User: Which surface of the Halobacterial output domain-containing protein from Salinarchaeum does this antibody Fv cover?

Target: MGDNGATPASVRVVRSLADAQGMDPSELTFRLGDVIDTDALDAMAAHDGNGWELSFEVEDHEVRVVPGEPIVVDGTEYH

Starting Fv: VH: EVKLHQSGAELVNPGASVKISCKAPGYTFTNFLMEWVKQRPGHGLEWIGEIYLKNGKTNYNEKFKDKATFTADTSSNTAYMQLSSLTSDDSAVYYCAKGPFKYWGQGTTVTVSS VL: DIELTQSPSSMYASLGERVTITCKASQDIYDFVNWFQQKPGKSPKTLIYHSDKLADGVPSRFSGSGSGQDYSLIISSLEFEDMGIYYCLQHLYLPFTFGGGTKLELK

In silico complex, binder last:
Amino acid sequence: MGDNGATPASVRVVRSLADAQGMDPSELTFRLGDVIDTDALDAMAAHDGNGWELSFEVEDHEVRVVPGEPIVVDGTEYH
Amino acid sequence: EVKLHQSGAELVNPGASVKISCKAPGYTFTNFLMEWVKQRPGHGLEWIGEIYLKNGKTNYNEKFKDKATFTADTSSNTAYMQLSSLTSDDSAVYYCAKGPFKYWGQGTTVTVSS
Amino acid sequence: DIELTQSPSSMYASLGERVTITCKASQDIYDFVNWFQQKPGKSPKTLIYHSDKLADGVPSRFSGSGSGQDYSLIISSLEFEDMGIYYCLQHLYLPFTFGGGTKLELK
């Protein structure tokens, strides 16, 4: 589905969490913005820099974000 | 079909407050968001905000943050919206919705009289 | 706030006609779009969620499509009971916002 180069990291995280749970993204029962500042995440991910990674937990799932790489949920990559 | 049941119509004086309830059936989802929506006659639909029933976390549309207050009773699977300092602009039909906007309550008409 | 512009604001159509209603967002909303039907005196009824998923119990003549900023609701063959007002909603970015509605009337 999305264009990873143009799609905000926050949207990619929501989609990846949905895929990990076998759901449509619209069926998720939480707001990512209640867990992490999604504007900050999107701004960091849109920057050309690298050398960082971010890990956090949402509803018992571990999410890992690395610039230029697929979103990882519970150790599995989601594209 | 999930049925959300809202409290009945209200006729209230300006400056008063009203509290609308929205009950989801006991077999519905326990960890999902309850949405609140306003519809004035001839004016489409406006999102007021939401409450996460599990822990009471709320998100308000800025337009309504001084007007609406959300609470919930997880033991009865019921969400509440209190509208304060009512004016004629608050006369509307108010809906609750779940699953994000897949299931709608029947609506509660609030009429602010003079 | 994300603006959703529905077109047309009202229309007349004949039984059996293919009807298309559009919803344009002021920025990408990545398929987080629902479509609702509202008949006079009734609550909204969800027809389509997540851009193109048909809600339970909704006739297959309804479908949704689109991506990015541009989304459509399609009724493949209009029936009498399809008269009413149709709304789109984006539910990705807070505050969630609705389109202005499209009133569909029988010609």
């Amino acid at each position: 589905m999305g264009d990873n180069g143009a799609t905000p990291a926050s949207v990619r995280v929501v989609r990846s969490l949905a895929d990990a749970q076998g759901m449509d993204p619209s069926e998720l029962t939480f707001r990512l913005g209640d867990v992490i500042d999604t504007d900050a995440l999107d701004a960091m991910a849109a920057h050309d820099g690298n050398g960082w990674e971010l890990s956090f937990e949402v509803e018992d799932h571990e999410v890992r974000v690395v610039p230029g790489e697929p979103i990882v949920v519970d150790g599995t990559e989601y594209h | 079909e999930v049925k959300l049941h809202q409290s009945g119509a209200e006729l209230v004086n300006p400056g008063a407050s009203v509290k609308i309830s929205c009950k989801a059936p006991g077999y519905t989802f326990t960890n999902f968001l309850m949405e609140w929506v306003k519809q004035r006659p001839g004016h489409g639909l406006e999102w007021i905000g939401e409450i996460y029933l599990k822990n009471g976390k709320t998100n308000y549309n800025e337009k309504f943050k001084d007007k609406a207050t959300f609470t919930a009773d997880t033991s009865s699977n019921t969400a509440y919206m209190q509208l304060s300092s009512l004016t004629s602009d608050d006369s509307a039909v108010y809906y609750c919705a779940k699953g994000p906007f897949k299931y709608w309550g029947q609506g509660t008409t609030v009429t602010v009289s003079s | 706030d994300i603006e959703l512009t529905q077109s047309p604001s009202s229309m007349y159509a004949s039984l059996g006609e293919r009807v298309t209603i559009t919803c344009k967002a002021s920025q990408d909303i990545y398929d987080f779009v629902n479509w609702f039907q509202q008949k006079p005196g009734k609550s909204p009824k969800t027809l389509i969620y997540h851009s193109d998923k048909l809600a339970d119990g909704v006739p297959s003549r309804f479908s949704g499509s689109g991506s990015g900023q541009d989304y459509s609701l399609i009724i493949s063959s209009l029936e009498f009971e399809d008269m009413g007002i149709y709304y789109c909603l984006q539910h990705l970015y807070l505050p969630f916002t609705f389109g202005g509605g499209t009133k569909l009337e029988l010609k």

Advisor: VL covers target residues T7, P8, V11, V14 and R15, along with D24 to S26. VH lies over S26, E27, T29 and F30, pairs glutamates with R31, and reaches the acidic D34 and E59. All structures and outcomes here are computed predictions, untested by experiment.

Binder residues always carry VH or VL, and the rest belong to the target. Numbering is sequential along each chain. Each candidate is built on and compared with the template, the best design so far.

User: What happens with VH F32S, VL K53I and VL Y93S together?

Advisor: Predicted affinity decreases sharply. In the template, VL K53 rests against D24, while VH F32 grazes T29 and VL Y93 grazes P8 and V11. The candidate has no reliable placement on the target, and the loss cannot be assigned to any one substitution.

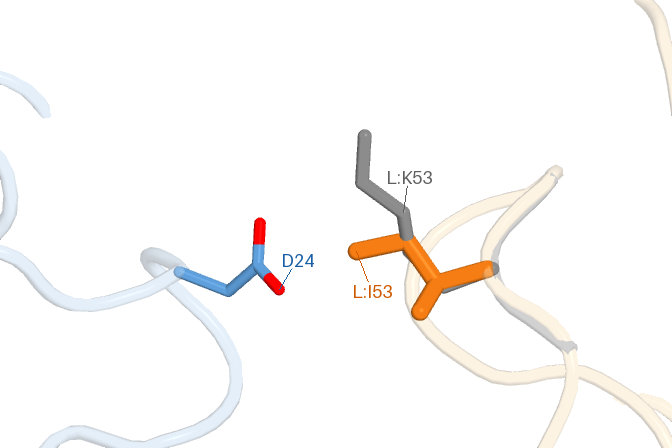
VL K53I is overlaid on the template's pose near target D24, with the old side chain gray, the new one orange and the target blue. Throughout, dashed lines are the polar contacts of just the one model drawn; the description keeps to bonds found in a majority of the models.

User: What about VL Y30R, in CDR-L1?

Advisor: It ranks far lower. The tyrosine lies across T7, P8 and V11 and makes a backbone hydrogen bond to R15. With arginine, the binding position becomes uncertain. A flexible, charged side chain probably replaces a ring poorly on this largely nonpolar patch.

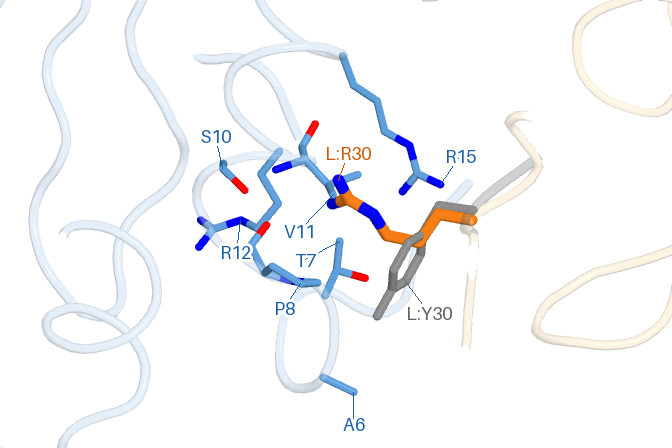
VL Y30R is overlaid on the template's pose beside target T7, P8, V11 and R15.

User: And VL Y93N, in CDR-L3?

Advisor: The ranking hardly moves, so the template stays. Tyrosine only brushes P8 and V11, and asparagine makes no lasting contact, suggesting a peripheral position. Elsewhere, VL L92 loses V11, and VH Y52 trades its hydrogen bond to E59 for contacts with F30 and the R31 backbone.

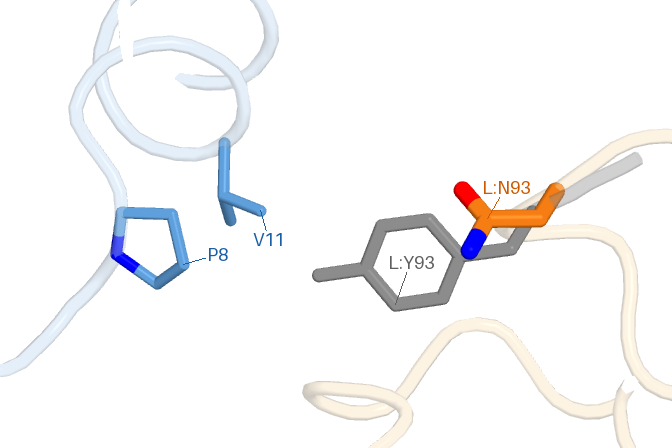
VL Y93N is shown with target P8 and V11.

User: How does VL F32S fare in CDR-L1?

Advisor: It is a much poorer predicted binder. Phenylalanine sits against the hydrophobic V14 and P25, whereas the serine candidate finds no dependable pose. Serine is probably too small and polar to span those residues.

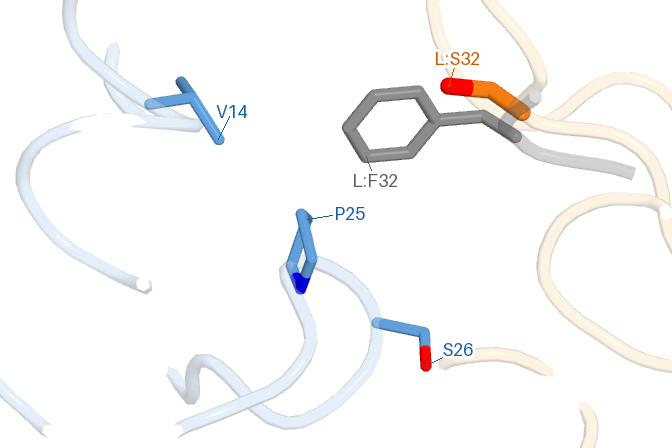
VL F32S is shown with target V14, P25 and S26.

User: What does VL L92D do in CDR-L3?

Advisor: Predicted affinity decreases steeply. Leucine makes a hydrophobic contact with V11, and with aspartate the complex cannot be modelled confidently. Burying a charge against valine is likely to be costly.

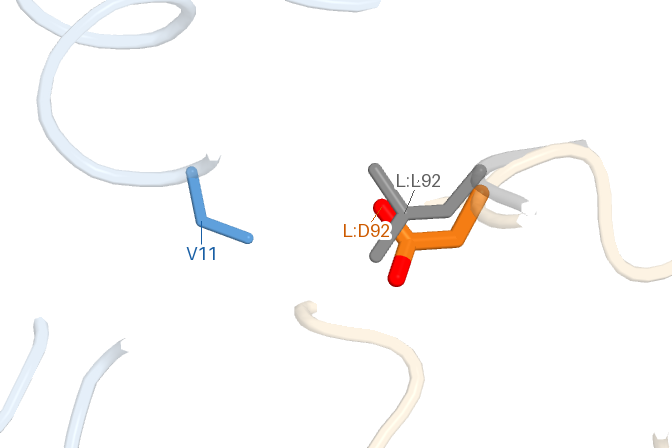
VL L92D is overlaid on the template's pose next to target V11.

User: How about VL H50V, in CDR-L2?

Advisor: This candidate ranks about level and is not kept. Histidine leans on P25, while valine meets both D24 and P25. The imidazole ring therefore seems dispensable in this template.

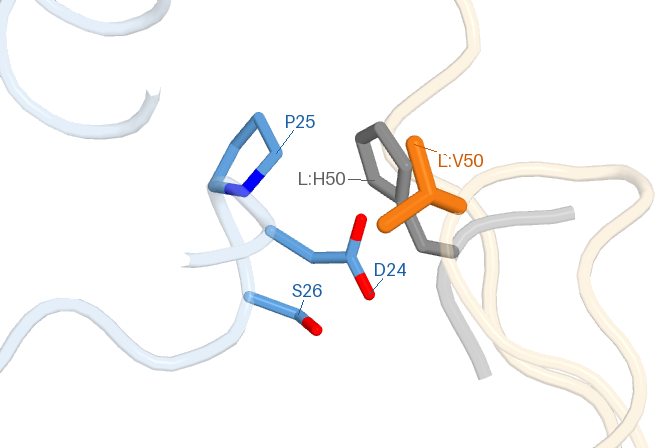
VL H50V appears with target D24, P25 and S26.

User: What follows from VL H91N, in CDR-L3?

Advisor: Predicted affinity increases greatly, and this becomes the template. Histidine presses against S26, whereas asparagine has no persistent target contact. The gains appear around it: VL F32 now meets S26, VH P100 meets E27, and VL H50 hydrogen-bonds to D24. The smaller side chain may let neighboring loops settle around this helical stretch of the target.

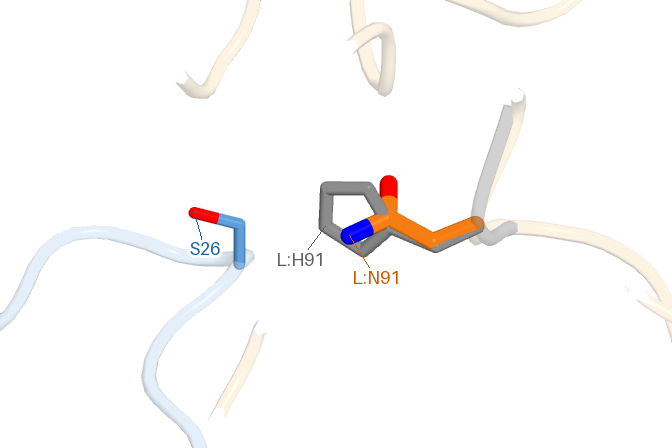
VL H91N appears beside target S26.

User: What if VH E35T, VL F32Y and VL L92I are combined?

Advisor: The combination ranks far lower. In the template, VH E35 forms a salt bridge with R31, VL F32 covers P25 and S26, and VL L92 touches V11. The candidate has no trustworthy pose. The lost charge, the added ring hydroxyl or the altered branching could each contribute, and this candidate cannot separate them.

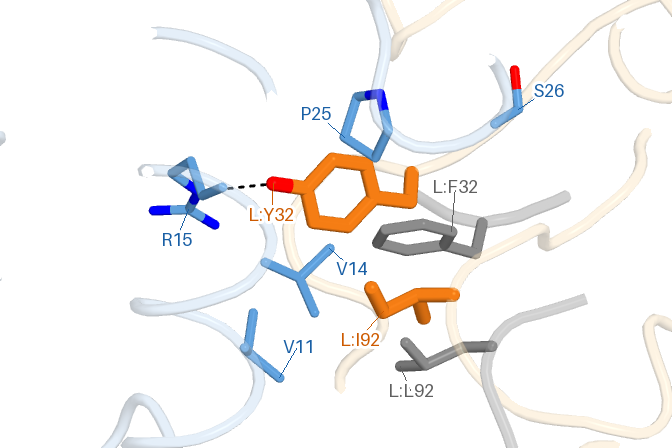
VL F32Y and VL L92I are drawn with target V11, V14, P25 and S26.

User: What is the effect of VH P100G, in CDR-H3?

Advisor: Predicted affinity is essentially unchanged, and the template keeps proline. Proline sits against S26 and E27, which glycine only skims. VH K102 gains packing against E27 while VL H50 loses its hydrogen bond to D24, so the changes may offset each other.

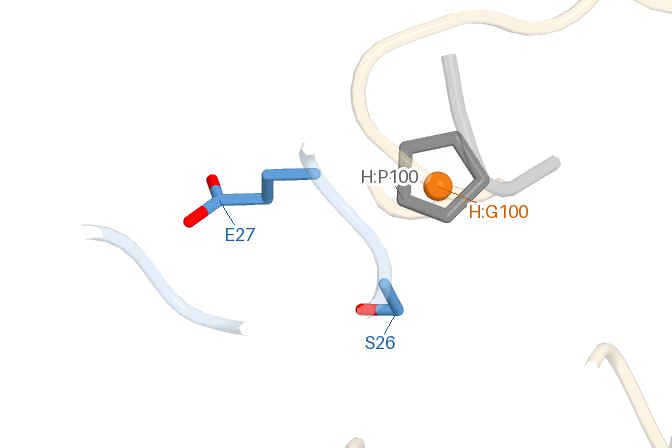
VH P100G is drawn with target S26 and E27.

User: And VL F96Y, in CDR-L3?

Advisor: That gives a far poorer predicted binder. Phenylalanine lies against R31, and tyrosine hydrogen-bonds to it instead. VH Y52 gains a hydrogen bond to T29, but VH N59 loses its bond to D34. The hydroxyl may disturb an arginine already paired with VH E35 and VH E50, so a new hydrogen bond need not repay lost packing.

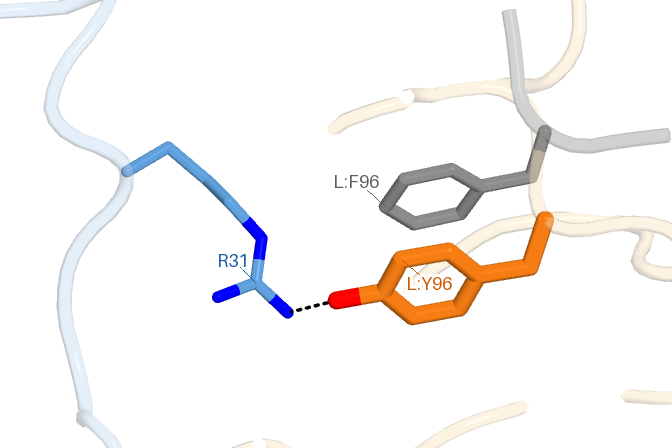
VL F96Y is shown beside target R31.

User: How do VH N31H, VH E35W and VH P100S do together?

Advisor: They rank much lower. VH H31 grazes T29 just as the asparagine does. VH W35 gives up the salt bridge to R31 and only brushes it and S26, while VH S100 replaces proline's packing with a hydrogen bond to S26. VL Y30 gains a bond to the A6 backbone, but VL F32 loses S26 and VL H50 loses its bond to D24. Removing the acid is a plausible cause, though it is not isolated.

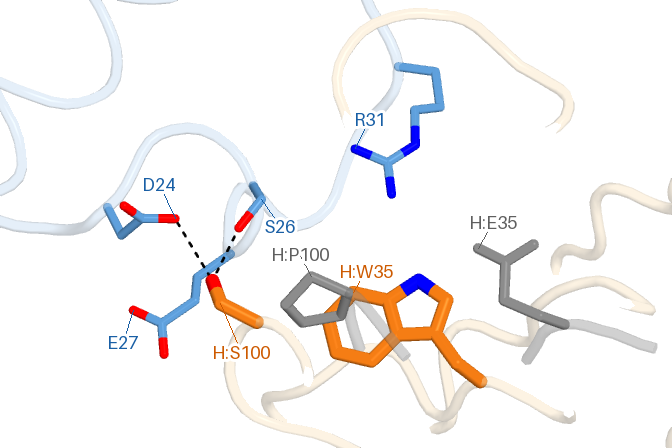
VH P100S and VH E35W are shown with target D24, S26, E27 and R31.

User: What about VH K57R, in CDR-H2?

Advisor: There is no appreciable change in rank, so lysine stays. Lysine rests on D34, whereas arginine forms salt bridges with D34 and E59 and hydrogen-bonds to the T29 backbone. The contacts do not explain why this richer network brings no gain.

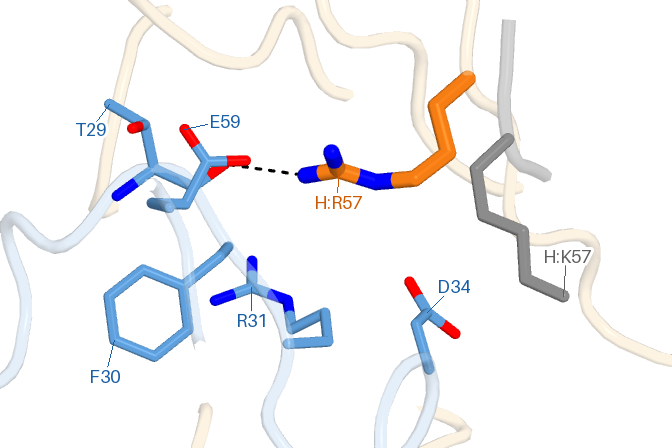
VH K57R appears with target T29, D34 and E59.

User: How does VH Y52Q, in the same loop, compare?

Advisor: It is a better predicted binder and becomes the template. Tyrosine lies against T29, while glutamine only lightly touches T29, F30, R31 and D34. VH N31 gains a hydrogen bond to T29, perhaps because removing the ring leaves room for a closer approach.

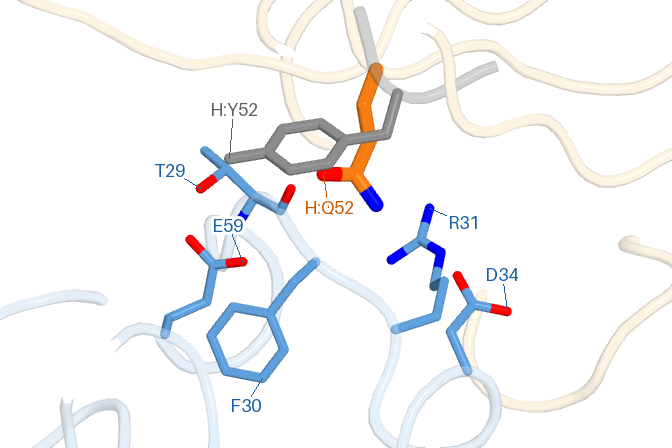
VH Y52Q appears with target T29, F30, R31 and D34.

User: And VH N59Q, also in CDR-H2?

Advisor: Predicted affinity decreases. Both amides hydrogen-bond to D34, so the contacts offer no clear explanation. The longer side chain may make that bond with more strain or a greater loss of freedom.

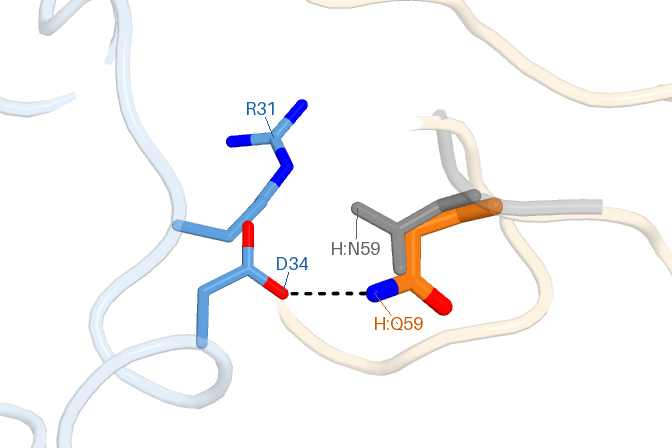
VH N59Q is drawn with target R31 and D34.

User: What comes of VH F29S, VH P100G and VL D31E together?

Advisor: The candidate ranks higher, and all three substitutions enter the template. In CDR-L1, VL D31 scarcely reaches R15, whereas the longer glutamate forms a salt bridge with it. VH position 29 has no stable target contact with either side chain, and VH G100 loosens contact with S26 and E27.

Elsewhere, VH K102 gains packing against E27, VL F32 shifts from S26 to V14, and the hydrogen bonds from VH N31 to T29 and VL H50 to D24 disappear. VH P100G alone is neutral in an earlier template, and no single substitution can take the credit.

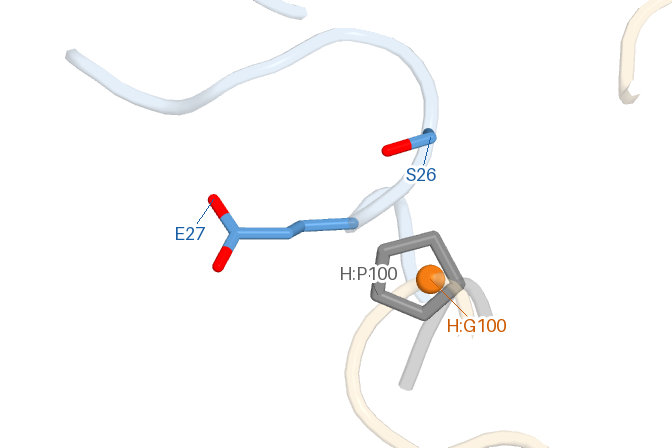
VH P100G is shown beside target S26 and E27.

User: What does VL E31Y do?

Advisor: It ranks about the same, so glutamate remains. Tyrosine gives up the salt bridge and only grazes R15, while VL H50 gains packing against D24. Either that compensates or the salt bridge contributes little.

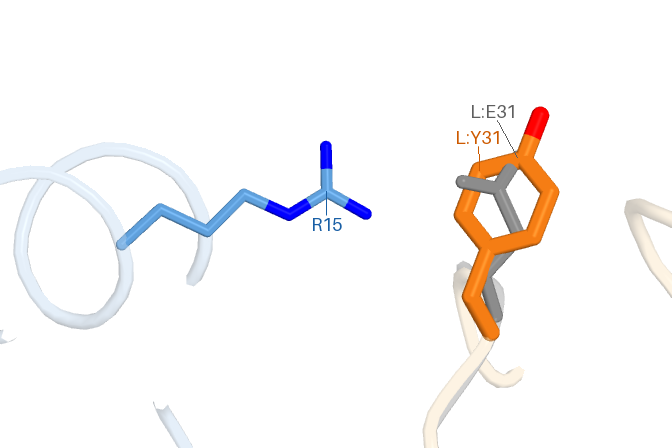
VL E31Y is shown beside target R15.

User: Which design is best overall?

Advisor: It carries VH F29S, VH Y52Q, VH P100G, VL D31E and VL H91N. It ranks far higher than the starting Fv and has a confidently predicted interface, in which VH Q52 hydrogen-bonds to the T29 backbone.

Final Fv: VH: EVKLHQSGAELVNPGASVKISCKAPGYTSTNFLMEWVKQRPGHGLEWIGEIQLKNGKTNYNEKFKDKATFTADTSSNTAYMQLSSLTSDDSAVYYCAKGGFKYWGQGTTVTVSS VL: DIELTQSPSSMYASLGERVTITCKASQDIYEFVNWFQQKPGKSPKTLIYHSDKLADGVPSRFSGSGSGQDYSLIISSLEFEDMGIYYCLQNLYLPFTFGGGTKLELK

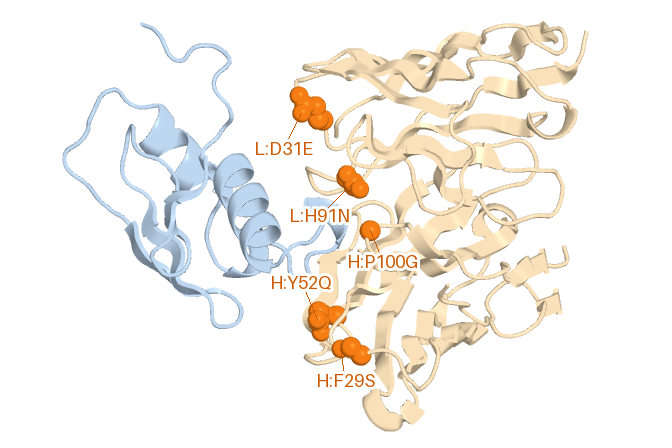
The whole final complex shows the target in pale blue and the binder in pale orange, with side chains that differ from the start as orange spheres.

User: What does this target want from a binder?

Advisor: The predictions favor aromatic or hydrophobic side chains over P8, V11, V14 and P25, supplied by VL Y30, VL F32 and VL L92. Around R31, they favor keeping the acidic VH E35 and VH E50 and the plain ring of VL F96. VH L33 covers T29 and F30, and VH K102 pairs with E27, though neither is varied. At D34, the short amide of VH N59 is preferred to glutamine.

Less bulky polar residues are favored at VL 91 and VH 52, while VL 31, VL 50, VL 93, VH 57 and VH 100 each tolerate an alternative. The predictions argue against charged or small polar residues on the hydrophobic patch, against a hydroxyl on VL F96, and against assuming that extra polar contacts raise predicted affinity.